Biochemist: How does a small helical protein grip a site lined mostly with aromatic and aliphatic side chains while accommodating the scattered charges among them? The target is a SnoaL-like protein from Rhodospirillales, possibly just one domain of it, and the binder has 64 residues.

Target sequence: MAIDAAATLQDYLALWADPSPDRDLDRLDGLTTESIVFRDPIQEVHGRDGLKALFADSHHSVADSDVRIDGIAWVDQRRAFVKWHYAGTIRRLSLPNWSVTGMSDIRFDERGLIVKHEDHWDLASGLFEHFPLIGGLFRRLRMRLRLKR

Starting binder: MPAITLSPKFLKMLIKELLKYVKEFGDDSEELRKEVKKTMDSDDEDELIEAVKKLIAFLRKKSQ

Modelled complex:
Amino acid sequence: MAIDAAATLQDYLALWADPSPDRDLDRLDGLTTESIVFRDPIQEVHGRDGLKALFADSHHSVADSDVRIDGIAWVDQRRAFVKWHYAGTIRRLSLPNWSVTGMSDIRFDERGLIVKHEDHWDLASGLFEHFPLIGGLFRRLRMRLRLKR
Amino acid sequence: MPAITLSPKFLKMLIKELLKYVKEFGDDSEELRKEVKKTMDSDDEDELIEAVKKLIAFLRKKSQ
Repeated sequence: MAIDAAATLQDYLALWADPSPDRDLDRLDGLTTESIVFRDPIQEVHGRDGLKALFADSHHSVADSDVRIDGIAWVDQRRAFVKWHYAGTIRRLSLPNWSVTGMSDIRFDERGLIVKHEDHWDLASGLFEHFPLIGGLFRRLRMRLRLKR
Repeated sequence: MPAITLSPKFLKMLIKELLKYVKEFGDDSEELRKEVKKTMDSDDEDELIEAVKKLIAFLRKKSQ
């Protein structure tokens, strides 16, 4: 078992973070299994071809995207959590400098290929940063939210 | 890393979050909230996008 899941993860994150519209998504062929499962709060995608289509569609929807990897924590040799911050512009919604913070739960097979990628994020944190305190609204919600000052 | 697309599901999730802010303005937002809630029954992407833009414009006006 000489496959290096950490090296796979680094290449995967670099590919995803590449803002170029002509990035080569066929590089996923060396990073994931063919039957990879991707899941997030709005969708579940099965298969590498579907994942490539999703990554391409996301680049079309969000301009000037910026991904910052805040940290990586390994559960074991076959599972990692990645903390990230994502920002960009959704021109069709008039949302410049929109952002979201989240975490990815990424699982690898014995060859070090990604078999599952599960994203965890919500829209609340980015909206709070985009619309600062308005009357009492922000204070009423603070007990249910982890506030960023 | 989010794979953000402007699907009806994403747009409806965003509308639900924005409505939490907008409803704090009571009567000032009542007509907007009624209009937007009708749009939530639709899967029409353009109608949902327009609803999001109206909510954002309202909140921007109130943030100034």

Structural biologist: The structures are computed, and every effect on binding is a judgement from a predicted interface, not a measurement. Each variant is built on the best design so far, the incumbent, and compared with it. Mutated residues are always the binder's, and the partners they touch are the target's.

Biochemist: In helix 3, K53 rests on L93, L59 on F131, and K62 has no steady partner. Does K53T/L59Y/K62L favour binding or disfavour it?

Structural biologist: The prediction disfavours it. T53 and L62 make no lasting contact, and Y59 only grazes I134. Giving up the packing against L93 and F131 probably hurts.

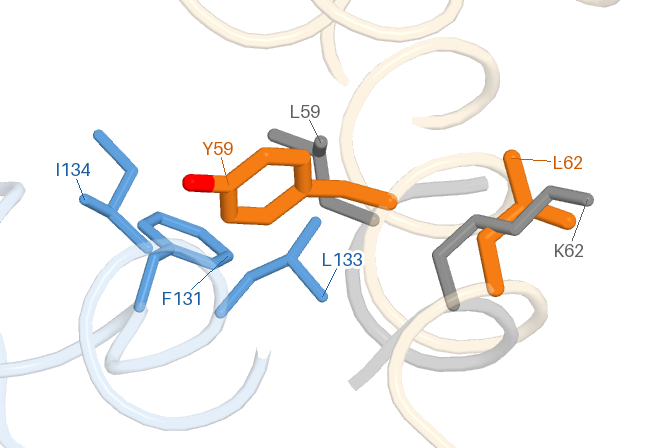
L59Y and K62L near target F131, L133 and I134, with old side chains gray, new ones orange and target residues blue. Dashes in these pictures mark polar contacts in a single prediction; the text goes by what most predictions agree on, which may be fewer bonds.

Biochemist: F25 contacts I134, while S63 brushes F131 and I134. Does F25Y/S63N improve on the incumbent?

Structural biologist: No, predicted binding is on a par. Y25 lies against R140 and N63 against L133, apparently an even exchange.

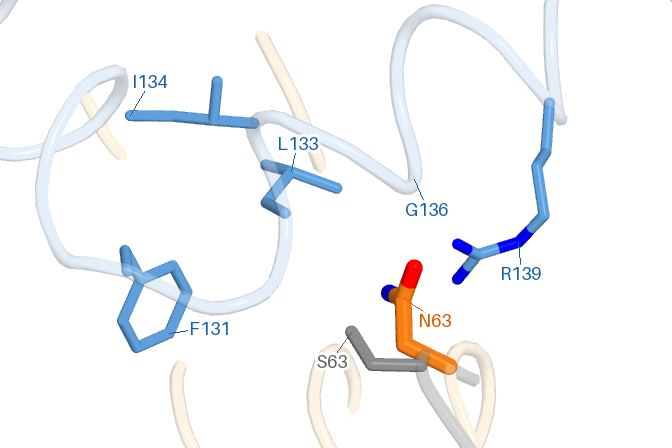
S63N near target F131, L133 and I134.

Biochemist: P2 sits among W84, Y86, V100 and W121, and V52 touches L93. Summarise the consequence of P2Y/V52L.

Structural biologist: Reduced binding is predicted. L52 keeps L93. Y2 gains W98 and a backbone hydrogen bond to D119 but leaves V100 and W121, and binder I4 loses its bond to S58. The larger ring may displace the N-terminal loop.

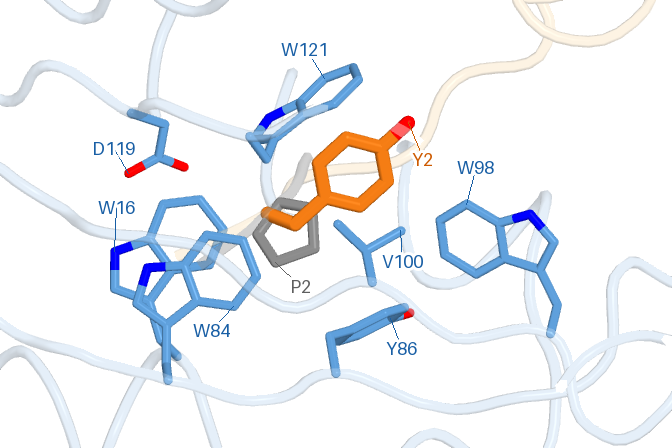
P2Y among target W84, Y86, W98 and W121.

Biochemist: T5 touches D57, K9 touches I42, and M13 nestles against P41, I42, W121 and L123. Which way does T5K/K9V/M13R push binding?

Structural biologist: Downward, in the model. K5 forms a salt bridge with D57, but V9 hardly reaches I42. R13 bonds to the P41 backbone and keeps I42 while abandoning W121 and L123, a greasy patch that probably suits a charge poorly.

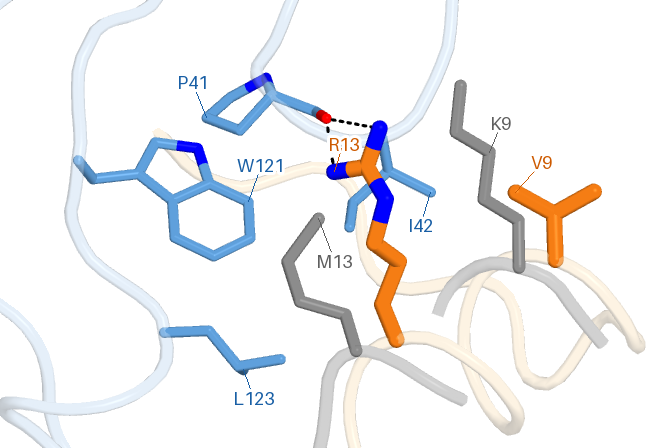
M13R and K9V beside target P41, I42, W121 and L123.

Biochemist: L6 lies against I90, R92 and L93, K9 against I42, and E24 against L137. Is L6A/K9E/E24D an improvement?

Structural biologist: No, computed binding declines. D24 shifts to F138, E9 skims I42, and A6 only grazes S61. Alanine seems too small to cover leucine's patch.

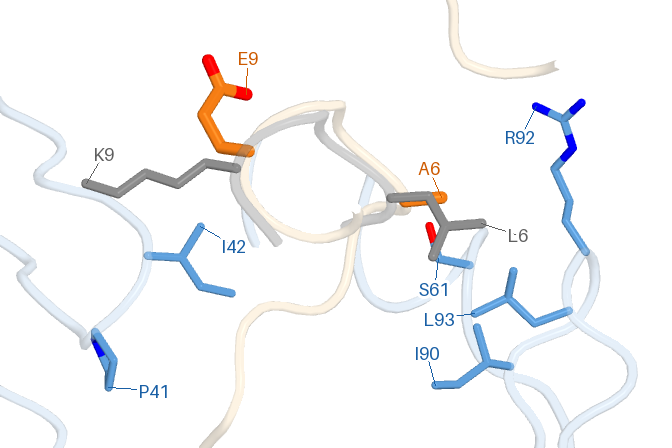
L6A and K9E near target I42, I90, R92 and L93.

Biochemist: M1 contacts L13, W16, V67 and W84; I4 contacts V62, W98 and W121; F10 contacts I42 and W121. What follows from M1Q/I4M/F10L?

Structural biologist: Essentially unaltered predicted binding. The loop rearranges: Q1 hydrogen-bonds to W16, S58 and S65, while M4 meets Y86, W98, V100 and W121. L10 adds L123. The new contacts may offset the lost packing, but the incumbent stays.

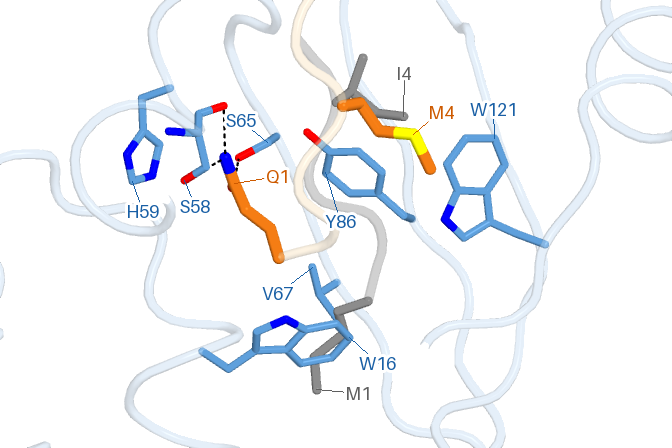
M1Q and I4M near target W16, S58, Y86 and W121, with the old binder laid onto the new pose.

Biochemist: L6 covers I90, R92 and L93, and E45 forms a salt bridge with R92. Does L6A/E45G help or hinder?

Structural biologist: It is predicted to hinder. A6 scarcely meets S61 and R92, and G45 has no steady partner. Both L6A variants fall behind, suggesting that leucine's bulk matters, though neither isolates it.

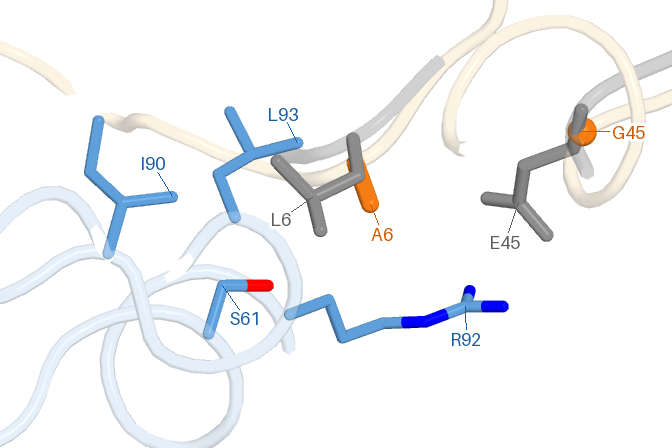
L6A and E45G near target I90, R92 and L93.

Biochemist: T5 meets D57, S7 brushes I42, and M13 fills the patch from P41 to L123. Does T5Y/S7V/M13W beat the incumbent?

Structural biologist: No, modelled binding drops. Y5 hydrogen-bonds to D40 and Q43, but binder A3 loses Q43 and F38. V7 finds no partner, and W13 keeps only I42 and L123. The big rings may disturb their neighbours' fit.

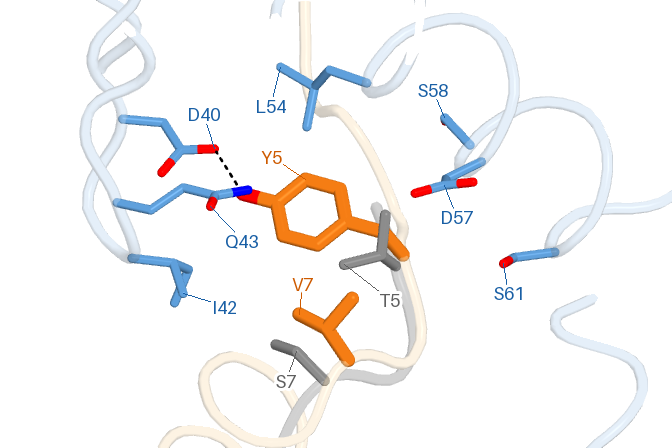
T5Y and S7V near target D40, I42, Q43 and D57.

Biochemist: L14 touches L123, F25 touches I134, and R60 hydrogen-bonds to H130 and the S94 backbone. Sum up L14M/F25Y/R60H.

Structural biologist: Enhanced binding is predicted, making this the new incumbent. M14 spans L123 and L127, H60 settles against F131, and binder F10 gains I90, while Y25 has no steady contact here. Broader nonpolar packing may explain the gain.

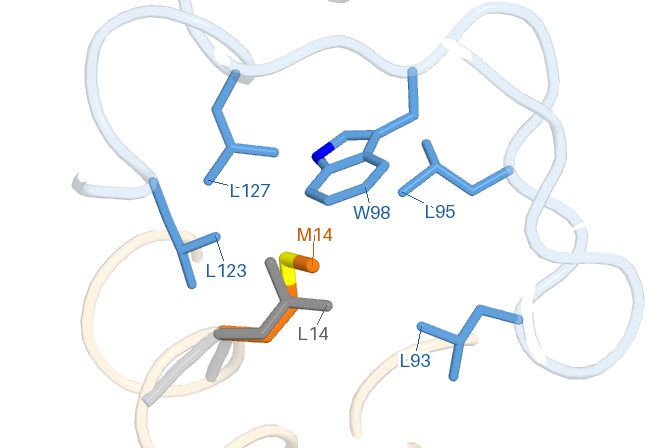
L14M near target L95, L123 and L127.

Biochemist: E17 now leans on L127, and I49 on R92 and L93. Does E17D/I49V favour binding?

Structural biologist: The prediction strongly disfavours it. D17 moves to A124, V49 keeps both partners, and binder F10 loses I90. Each side chain is a carbon shorter, which may loosen the fit, but the contacts hardly explain so large a drop.

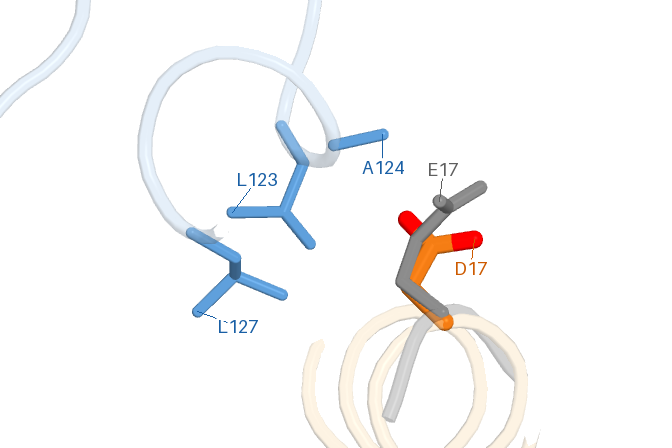
E17D beside target L123, A124 and L127.

Biochemist: In the incumbent, Y21 contacts I134 and K53 contacts L93. Has binding improved with Y21L/K53R?

Structural biologist: Yes, in the model, and both mutations carry forward. L21 lies against L127 and F131. R53 keeps L93 and adds hydrogen bonds to S94 and the R92 backbone. Arginine plausibly suits this loop by offering both a nonpolar stem and a hydrogen-bonding tip, though either mutation could be responsible.

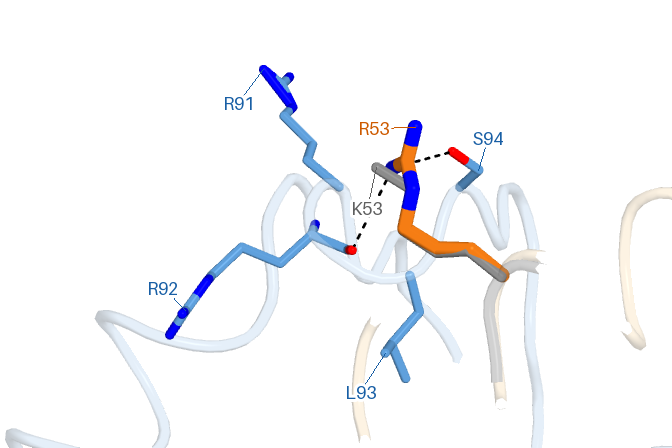
K53R beside target R92, L93 and S94.

Biochemist: P2 touches W16, W84, Y86, V100 and W121; L21 touches L127 and F131; Y25 is now against I134. What is the consequence of P2L/L21K/Y25K?

Structural biologist: Sharply reduced predicted binding. L2 trades W16 for W98. K21 leaves L127, contacting F128 and F131 and bonding to the F131 backbone, while K25 moves to L133. Two charges on this oily surface are a likely cost.

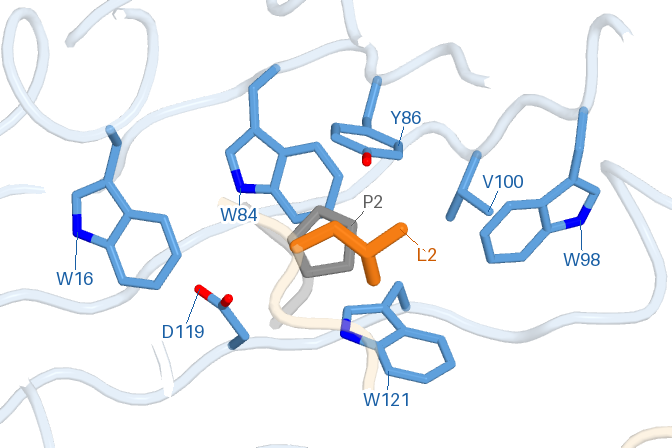
P2L among target W16, W84, Y86 and W98.

Biochemist: F10 contacts I42, I90 and L123, and S63 brushes F131 and L133. Is F10W/S63N favourable?

Structural biologist: It is predicted to be unfavourable. N63 meets F131, and W10 exchanges L123 for L93 and W98. Binder M1 loses its bond to S104, and binder A3 loses F38 and Q43, so the indole may be nudging the loop aside.

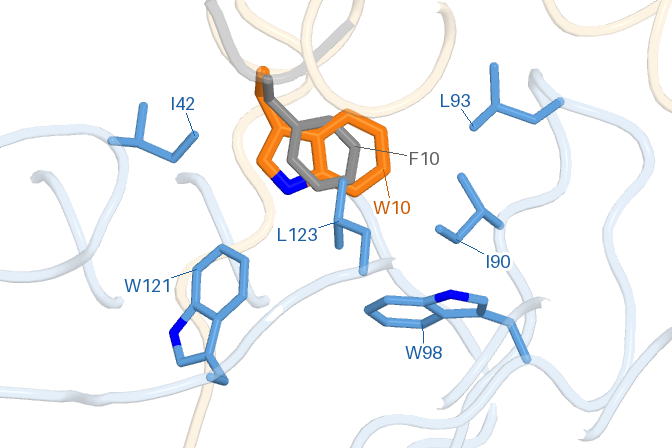
F10W among target I42, I90, L93 and W98.

Biochemist: M13 still covers P41, I42, W121 and L123, and L21 covers L127 and F131. Does M13D/L21Y do better than the incumbent?

Structural biologist: No, expected binding declines. Y21 retains both partners and bonds to the F128 backbone, but D13 barely reaches I42 and L123. Arginine, tryptophan and aspartate at 13 all lose W121, suggesting that flexible, nonpolar methionine fits best.

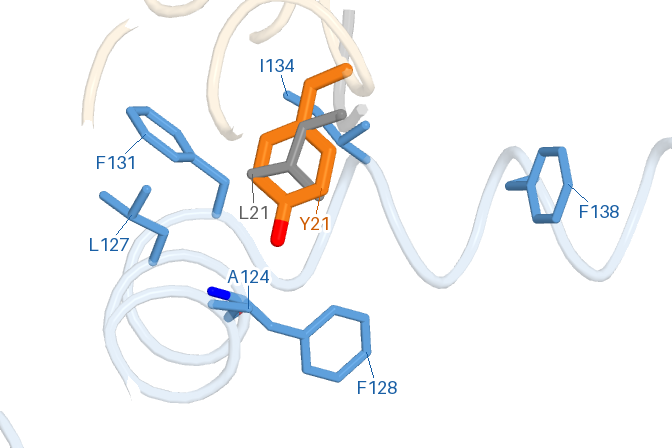
L21Y near target L127, F128 and F131.

Biochemist: Y25 contacts I134, while R53 engages R92, L93 and S94. Summarise Y25V/R53E.

Structural biologist: Greatly reduced binding is predicted. V25 contacts I134 and F138. E53 retains L93 and S94, but a carboxylate cannot donate a hydrogen bond to the R92 backbone. That loss may contribute, along with binder L11 and I56 leaving L93.

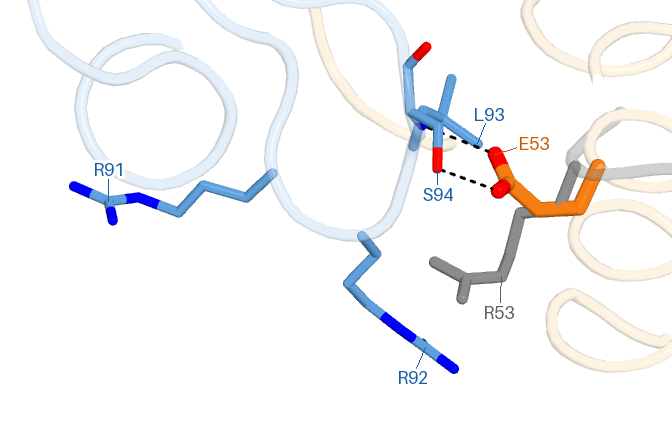
R53E beside target R92, L93 and S94.

Biochemist: D46 pairs with R92, and S63 skims F131 and L133. Does D46E/S63N favour binding or disfavour it?

Structural biologist: Neither, it seems from the prediction. E46 preserves the salt bridge, so either acid apparently serves. N63 packs and hydrogen-bonds with L133 without evident benefit, and the incumbent stands.

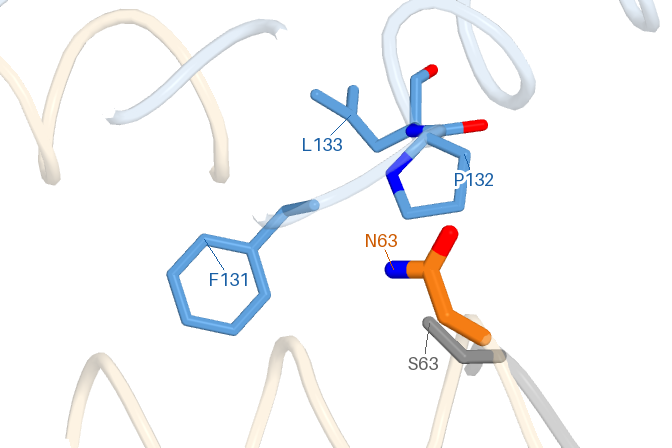
S63N near target F131, P132 and L133.

Biochemist: V52 touches L93 and H60 touches F131. Is V52A/H60R ahead of the incumbent?

Structural biologist: No, computed binding is level, so neither mutation is kept. A52 hardly reaches L93, and R60 regains the S94 backbone. Both positions seem tolerant, hinting that histidine was not the main source of the earlier gain.

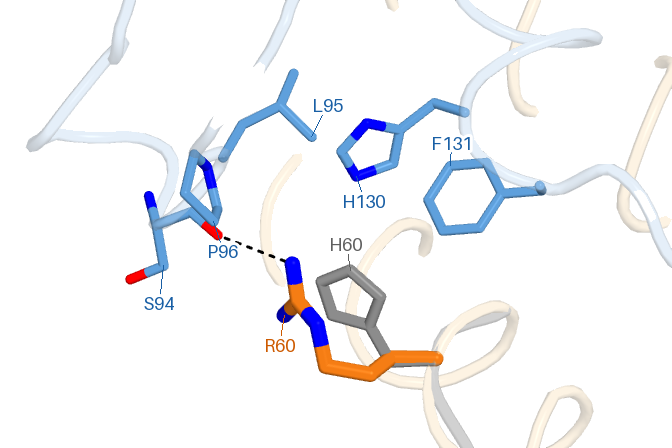
H60R near target S94, H130 and F131.

Biochemist: M1 and P2 sit among the aromatics around W16 and W84, and I56 contacts L93, L95 and F131. What comes of M1I/P2L/I56L?

Structural biologist: Weaker predicted binding. I1 and L56 keep their packing partners, but position 1 switches a backbone bond from S104 to H117, and L2 trades W16 for W98. As in the other P2L variant, binder I4 loses W121, so proline may set the loop's shape.

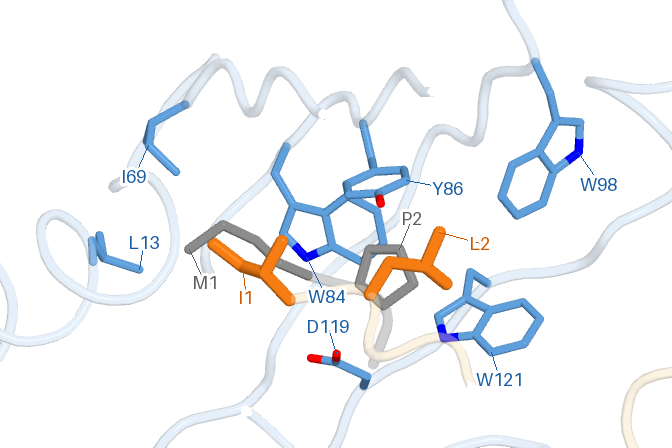
M1I and P2L near target L13, W84, Y86 and W121.

Biochemist: Which design is best overall?

Structural biologist: The one carrying L14M/Y21L/F25Y/K53R/R60H. It is predicted to bind far better than the start, with a confidently modelled interface.

Its sequence: MPAITLSPKFLKMMIKELLKLVKEYGDDSEELRKEVKKTMDSDDEDELIEAVRKLIAFLHKKSQ

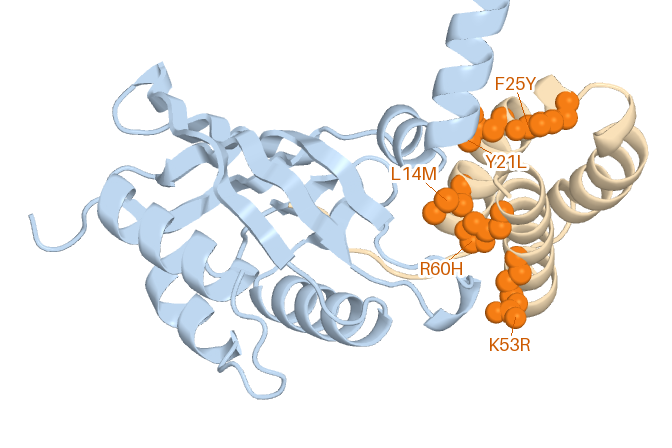
The whole final complex, with the target pale blue, the binder pale orange and side chains that differ from the start as orange spheres.

Biochemist: What does this target want from a binder?

Structural biologist: Mutations always come in groups here, so individual preferences are inferences. The predictions favour an N-terminal loop laid among target W16, W84, Y86 and W121, with proline at binder position 2 and a leucine-sized residue at 6. Positions 1 and 4 allow an alternative arrangement.

In helix 1, they favour phenylalanine or leucine at 10, methionine at 13 and 14, and leucine at 21, together covering target I42, W121, L123, L127 and F131. Glutamate at 17 appears preferable to aspartate. In helix 3, they favour an acid at 46 for target R92, arginine at 53 for the R92 to S94 loop, and aliphatic side chains at 49, 56 and 59.

They argue against charges at binder positions 13 and 21, an acid at 53, tryptophan at 10 or 13, and shortening 6, 17 or 49. Extra hydrogen bonds seldom appear to repay lost nonpolar packing.